Side-chain edits in a minibinder for ribosomal protein S1

The target is 30S ribosomal protein S1 from Gimesia chilikensis.

Target sequence: MHTGDQVTCRITETGSWGAYAETNQEETVFINFNELSWSRIRTTEEVVNVGDRVQLQIMDAPTYERACYLGSLKRVVSAERPDFPEAYQVGSFHQATVERLGRDILFARLPQGPIVGARLPESHRLQPGDQIRVKLTSVDSECNRIIAELTFATADNKTESGAAE

Starting binder sequence: MSREEEIEKALSIVKEIAEKNGLDSDYMVEGFKKGDRSPLEFIKSEYKTYKKGYSLILKVFLNR

This is the structural model for those sequences.
């Protein structure tokens, strides 16, 4: 195995600082806790459990001090933190799909996968699966939290400003 | 150094490492106290940075 290779591994052990995995050739790979997810997590077991089969990117070969390879789960998904490109800035508008409706807050999914929370109006007819338009009011990449407000738009009214890029 | 002093110093080093890496230090220290070996592996992955603390942490871990 070489640095940069993507390999299928089985999770053999989880711990508070990371997880161990094994290749089909019985090579040991350790995934540092920071390499499990781009999103903030509290525990290793939120992401992987013993027996899971995962694809890992090999980050480093064994050294004389460390007998295992180092691998990354999160870098298989994206080489860099993906959640907050320039498009996901405070004040920007996005279409999202409602996933859950609480008493006074909804949760909706943005096109590239992040979840946004928004305050529900006291009178609403929203259901899971509805398409909504939101204006982002807070973006916190460390907590993987985006807060938005629902916007009212006449149908097809999303770009009436007409400003050129 | 007494056994209690060694344990306290090892836990302090583990906590410092967690904090420098932006990790939840309470979660990470609790894992070490429970005999989870993954802190040792994490430290070996950053060995050049943390090698001075490694032998004390290993001693405390093996004598828990």
């Amino acid at each position: 195995m070489h640095t940069g290779d993507q390999v299928t591994c089985r999770i053999t052990e989880t711990g508070s600082w990371g997880a161990y995995a094994e290749t089909n050739q019985e090579e040991t790979v350790f995934i540092n806790f920071n390499e499990l997810s781009w999103s903030r997590i509290r525990t290793t077991e939120e992401v992987v459990n013993v027996g899971d089969r995962v694809q890992l990117q090999i980050m480093d070969a064994p050294t004389y001090e460390r007998a295992c390879y180092l691998g990354s789960l999160k870098r298989v998904v994206s080489a860099e933190r993906p959640d907050f490109p320039e498009a996901y800035q405070v004040g920007s508008f996005h279409q999202a799909t409602v996933e859950r409706l609480g008493r006074d807050i909804l949760f909706a999914r943005l096109p590239q996968g992040p979840i946004v929370g928004a305050r529900l109006p006291e009178s609403h007819r929203l259901q899971p699966g509805d398409q909504i338009r939101v204006k982002l009011t807070s973006v916190d990449s460390e907590c993987n939290r985006i807060i938005a407000e629902l916007t009212f738009a006449t149908a097809d009214n999303k770009t009436e400003s007409g400003a050129a890029e | 150094m007494s056994r209690e002093e060694e344990i306290e110093k090892a836990l302090s080093i583990v906590k410092e490492i967690a904090e420098k890496n932006g990790l939840d230090s309470d979660y990470m220290v609790e894992g070490f106290k429970k005999g989870d070996r993954s802190p040792l592996e994490f430290i070996k992955s950053e060995y050049k940075t943390y090698k001075k603390g490694y032998s004390l942490i290993l001693k405390v871990f093996l004598n828990r």

All structures and binding effects here are computed predictions, not measurements.

The first variant is Ser45→Gln, in the binder's third helix, where serine hydrogen-bonds to target Asn32 and rests against target Leu70. It underperforms in silico, so the starting design remains the baseline. The model cannot place it reliably on the target. Glutamine is also polar, but probably too long to reproduce serine's close-range bond.

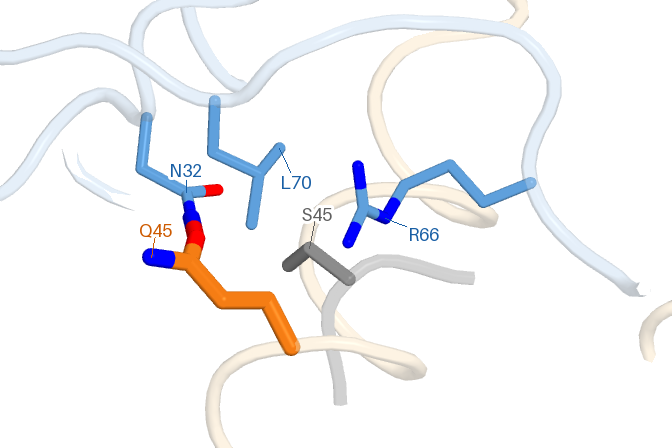
Ser45→Gln near target Asn32, Arg66 and Leu70, with the old side chain gray, the new one orange and target residues blue. Dashes in these pictures mark polar contacts in a single prediction; the text counts only contacts that most of the models share.

Next come Leu23→Phe, Arg37→Ile and Lys44→Leu. Leu23, in a loop, touches target Phe33. In the third helix, Arg37 forms a salt bridge with target Glu13 and lies against target Tyr20, while Lys44 meets target Arg66. Predicted binding is greatly reduced, with no dependable binding geometry, and the edits are dropped. Isoleucine cannot keep the salt bridge, but any of the three could be responsible.

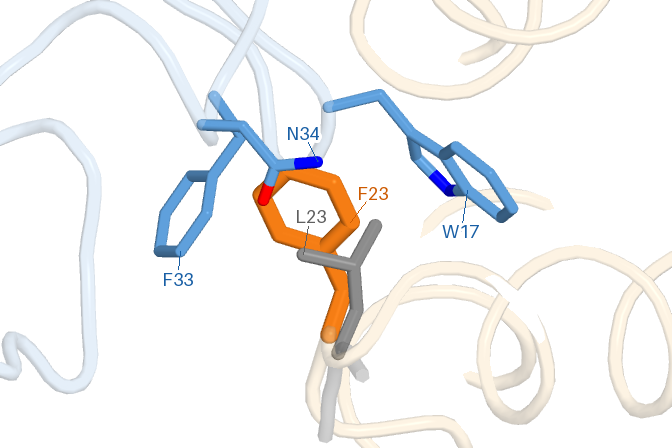
Leu23→Phe beside target Trp17, Phe33 and Asn34.

Lys44→Glu reverses the charge of the residue lying along target Arg66. The variant underperforms in silico and is set aside, its placement uncertain. Glutamate might seem a natural partner for arginine, but target Glu65 is also nearby and may repel it, and the shorter side chain may pack less well.

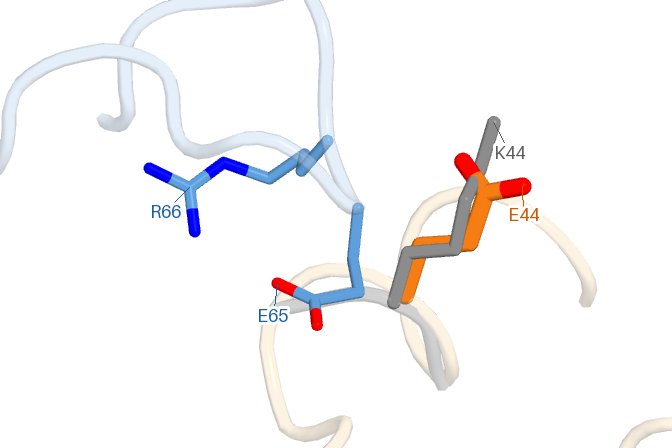
Lys44→Glu near target Glu65 and Arg66.

Phe42→Tyr adds a hydroxyl to a third-helix ring that contacts target Trp17 and Asn32. Predicted binding is improved, and this becomes the baseline. Tyrosine keeps those contacts, reaches target Phe30 and hydrogen-bonds to target Asn34. A ring with a polar tip plausibly suits this mix of aromatic and amide neighbors, though the share due to the new bond is unclear.

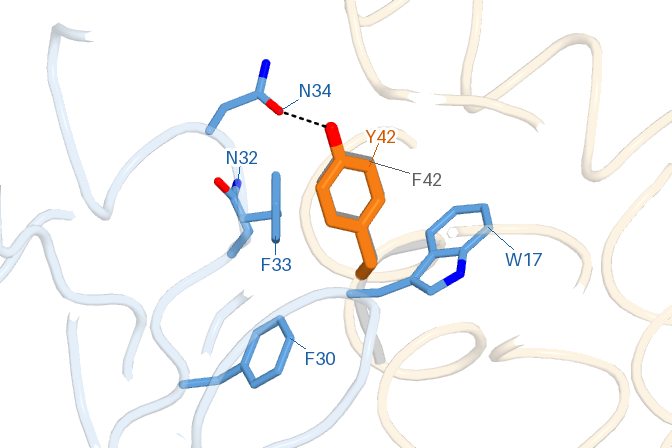
Phe42→Tyr among target Trp17, Phe30, Asn32 and Asn34.

Met28→Phe, Pro39→Arg and Tyr42→Pro alter three residues that touch target Trp17. Met28, in the second helix, also contacts target Ser16 and Phe33 and bonds to Trp17 through its own backbone; Pro39 sits early in the third helix. The variant falls far below the baseline in silico and is discarded, with no credible complex emerging. Proline at 42 removes the ring and may distort the helix, while the larger residues may crowd the tryptophan; these effects cannot be separated.

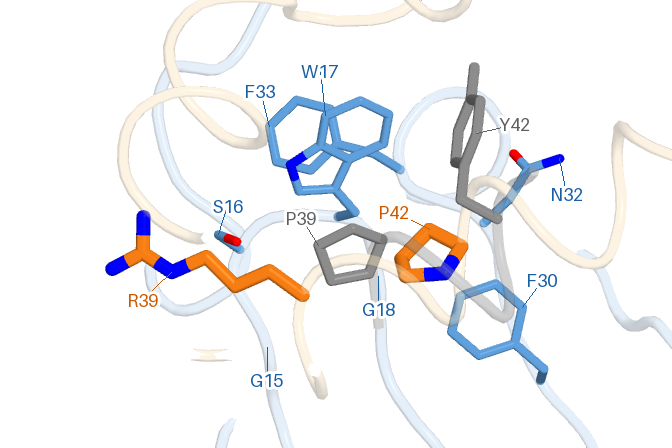
Tyr42→Pro and Pro39→Arg around target Trp17, Phe30 and Asn32.

Tyr27→Leu replaces a second-helix ring that lies against target Ser16 and Thr43. Predicted binding is sharply reduced, so tyrosine stays. The model no longer settles on an arrangement for the two chains. Leucine is hydrophobic but lacks the reach, flat face and hydroxyl that probably fit tyrosine to these target loops.

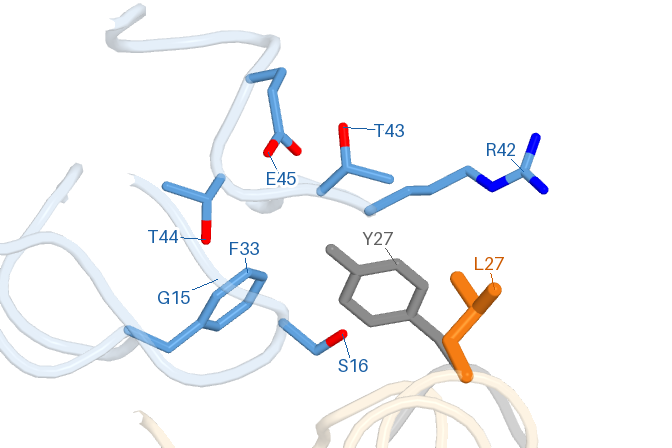
Tyr27→Leu near target Ser16, Phe33, Thr43 and Thr44.

Arg3→Lys is a conservative edit in the first helix, at a position with no consistent target contact. It underperforms in silico and is not kept. Lysine makes no lasting contact either, so the interface offers no explanation.

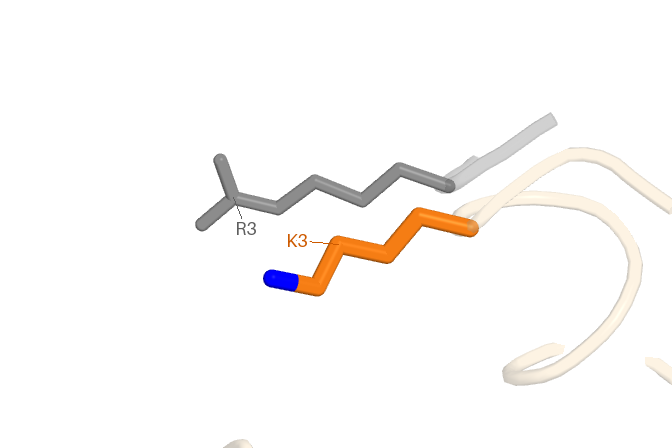
Arg3→Lys, with no target residue close enough to draw.

The next variant combines Val14→Leu, Lys20→Glu and Gly53→Ser. In the first helix, Val14 touches target Trp17 and Lys20 grazes target Cys143; Gly53, in the fourth, has no regular partner. It outperforms the baseline in silico, and all three edits carry forward. Leu14 still meets Trp17, Glu20 brushes target Arg145, and Ser53 stays clear of the target. Elsewhere, binder Asp24 loses a salt bridge to target Arg42, binder Glu41 a hydrogen bond to target Tyr20, and binder Tyr42 its contact with target Phe30. Leucine may cover the tryptophan better, and both leucine and serine favor helices more than their predecessors, but no single edit can be credited.

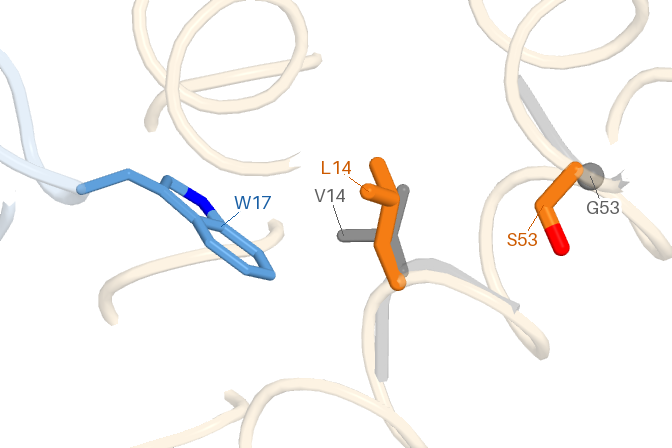
Val14→Leu and Gly53→Ser, shown with target Trp17.

Glu19→Met, Asn21→Thr and Ser38→Thr follow. In the first helix, Glu19 has no stable partner and Asn21 hydrogen-bonds to target Arg145. Ser38, in the third, bonds to the target backbone at Ser16 and Trp17 and nestles against target Gly15 and Phe30. Predicted binding is heavily reduced, and the baseline stands. No trustworthy complex is found. Threonine's extra methyl may not fit so near the target backbone, although the other edits could contribute.

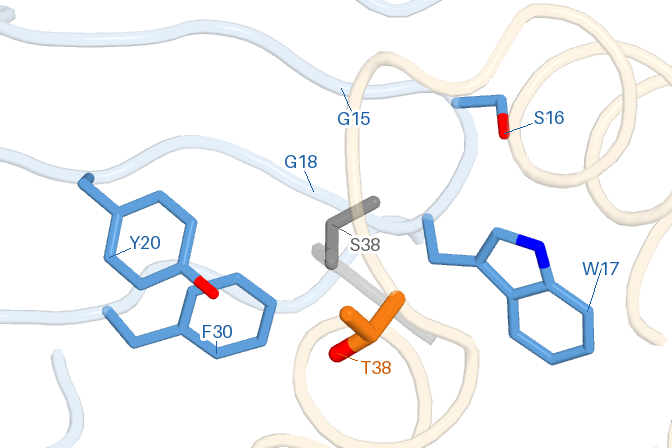
Ser38→Thr beside target Gly15, Ser16, Trp17 and Phe30.

Glu20→Tyr puts an aromatic ring where the binder only skims target Arg145. This variant underperforms by a wide margin in silico and is dropped, with its position on the target unresolved. So faint an original contact does not explain so large an effect.

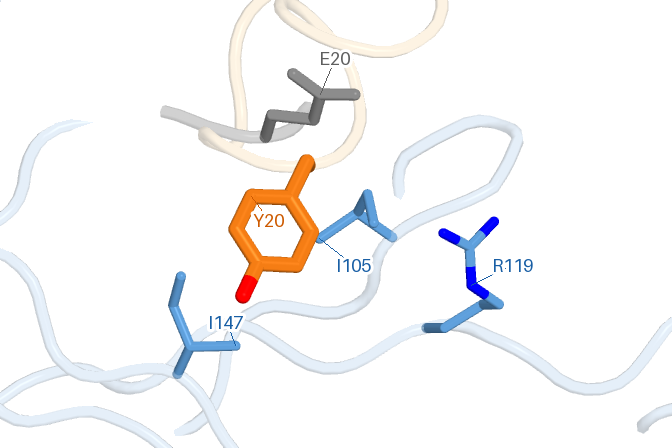
Glu20→Tyr near target Ile105, Arg119 and Ile147.

Glu46→Leu edits the loop after the third helix, where glutamate makes only glancing contact with target Asn32. Predicted binding is improved, giving a new baseline. Leucine has no persistent target contact itself, but binder Asn21 gains a backbone hydrogen bond to target Asn34, Leu23 reaches target Trp17, and Tyr42 regains target Phe30. The benefit seems indirect, perhaps from a better-settled binder.

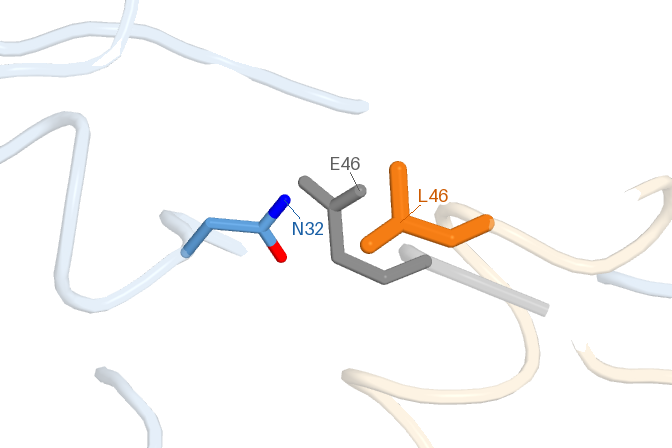
Glu46→Leu near target Asn32.

Tyr42→Phe removes the hydroxyl that bonds to target Asn34 from the ring contacting target Trp17, Phe30 and Asn32. Predicted binding is essentially unchanged, and the baseline keeps tyrosine. Phenylalanine retains Trp17 and Asn32 but loses Phe30 and Asn34, and binder Asn21 also loses its bond to Asn34. The ring apparently does most of the work, with the hydroxyl's value depending on the surrounding sequence.

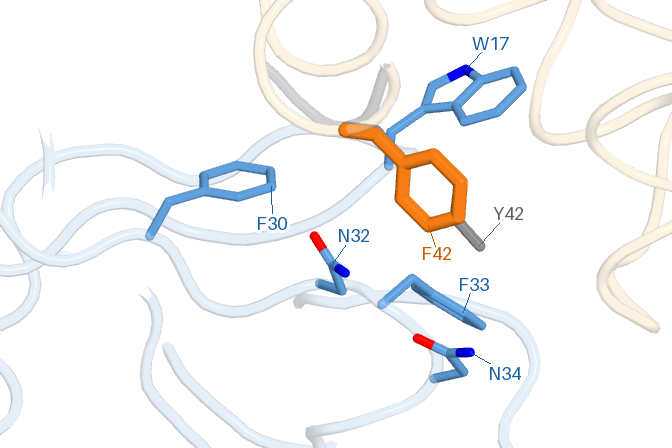
Tyr42→Phe among target Trp17, Phe30, Asn32 and Asn34.

Tyr27→Glu swaps the ring against target Ser16 and Thr43 for a negative charge. In silico it underperforms severely, yielding no convincing complex, and is discarded. With both a hydrophobic and a charged replacement faring poorly, the site probably needs tyrosine's particular shape and chemistry.

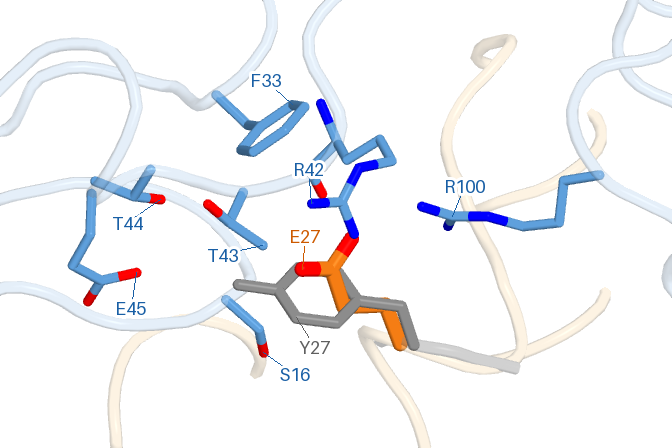
Tyr27→Glu near target Ser16, Phe33, Arg42 and Thr43.

Lys15→Glu, Ile17→Asp and Ser45→Asp each introduce an acid. In the first helix, Lys15 has no regular target contact and Ile17 touches target Trp17; Ser45 still meets target Asn32 and Leu70. Predicted binding is much reduced, and none is retained. The docking is unreliable. Burying charge against tryptophan or leucine is generally costly, a plausible cause that this combination cannot pin to one position.

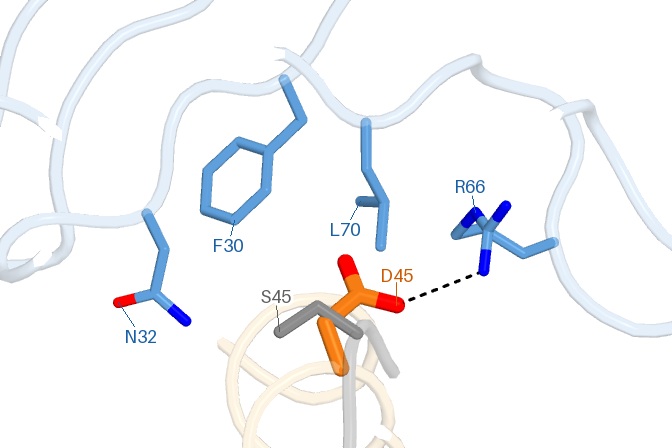
Ser45→Asp near target Phe30, Asn32, Arg66 and Leu70.

Asp36→Ile, Ser38→Val and Tyr42→Val install branched hydrophobic residues. Asp36, in the loop before the third helix, touches target Gly15 and hydrogen-bonds to both the side chain and backbone of target Ser16. Ser38 bonds to the backbone of target Trp17, and Tyr42 lies against that residue. The variant badly underperforms in silico, leaving the baseline in place. The model finds no firm binding mode, probably because the polar anchors and the ring disappear together.

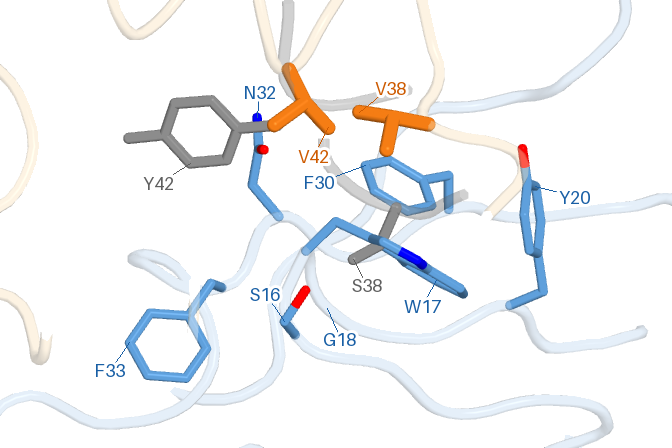
Tyr42→Val and Ser38→Val near target Ser16, Trp17, Phe30 and Asn32.

Another variant joins Pro39→Ile, Tyr42→Phe and Tyr47→His. Pro39 and Tyr42 both contact target Trp17, while Tyr47, in the fourth helix, rests on target Glu65. Predicted binding is strongly reduced, the complex is poorly defined, and the edits are dropped. Since Tyr42→Phe alone is neutral, suspicion falls on isoleucine's bulk at 39, the smaller ring at 47, or the combination.

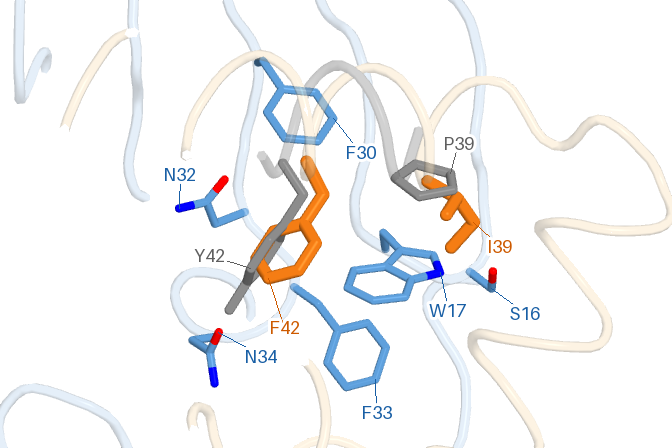
Tyr42→Phe and Pro39→Ile around target Ser16, Trp17 and Asn32.

Pro39→Ala changes only that proline beside target Trp17. It outperforms the baseline in silico and is kept. Alanine maintains the contact, although binder Ile17 no longer touches the tryptophan. A small, helix-friendly residue may let the binder seat more comfortably, consistent with the poor showing of the variants carrying arginine or isoleucine here.

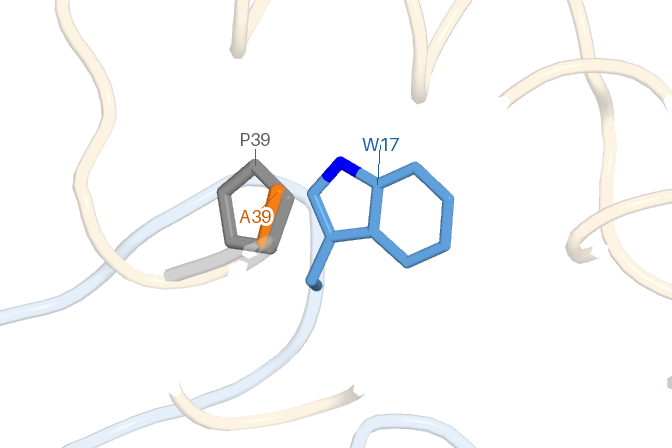
Pro39→Ala beside target Trp17.

This last baseline is the best design overall, carrying Val14→Leu, Lys20→Glu, Pro39→Ala, Phe42→Tyr, Glu46→Leu and Gly53→Ser. Its predicted binding is greatly improved over the start, and its interface is modelled with confidence.

Final binder sequence: MSREEEIEKALSILKEIAEENGLDSDYMVEGFKKGDRSALEYIKSLYKTYKKSYSLILKVFLNR

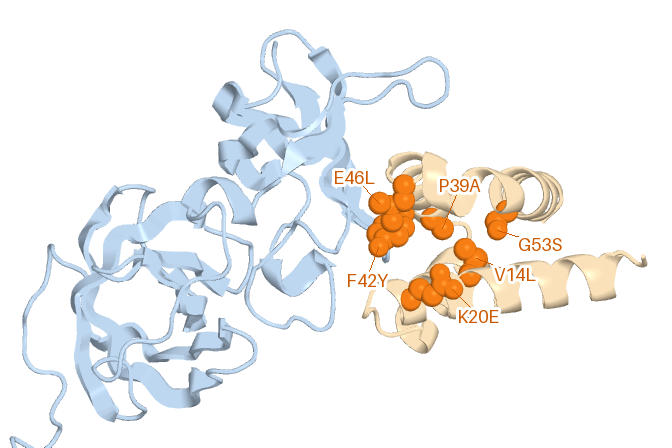
The final complex, with the target pale blue, the binder pale orange and side chains that differ from the start as orange spheres.

The predictions favor a binder that surrounds target Trp17 with nonpolar side chains: Leu14, Ala18, Leu23, Met28, a small residue at 39 and an aromatic ring, tyrosine or phenylalanine, at 42. They favor keeping Tyr27 against target Ser16, Phe33 and Thr43, and short polar residues for close hydrogen bonds: Asp36 and Ser38 at the target's Ser16–Trp17 loop, and Ser45 at target Asn32. At the margins, binder Arg37 pairs with target Glu13, Glu41 lies on target Tyr20 and Phe30, Lys44 on target Arg66, and Tyr47 on target Glu65.

The clearest things to avoid, from single edits, are leucine or glutamate at binder position 27, tyrosine at 20, glutamate at 44 and glutamine at 45. Combined edits suggest, less firmly, avoiding extra bulk at 38 and 39, charge against target Trp17, and hydrophobic replacements for the polar anchors.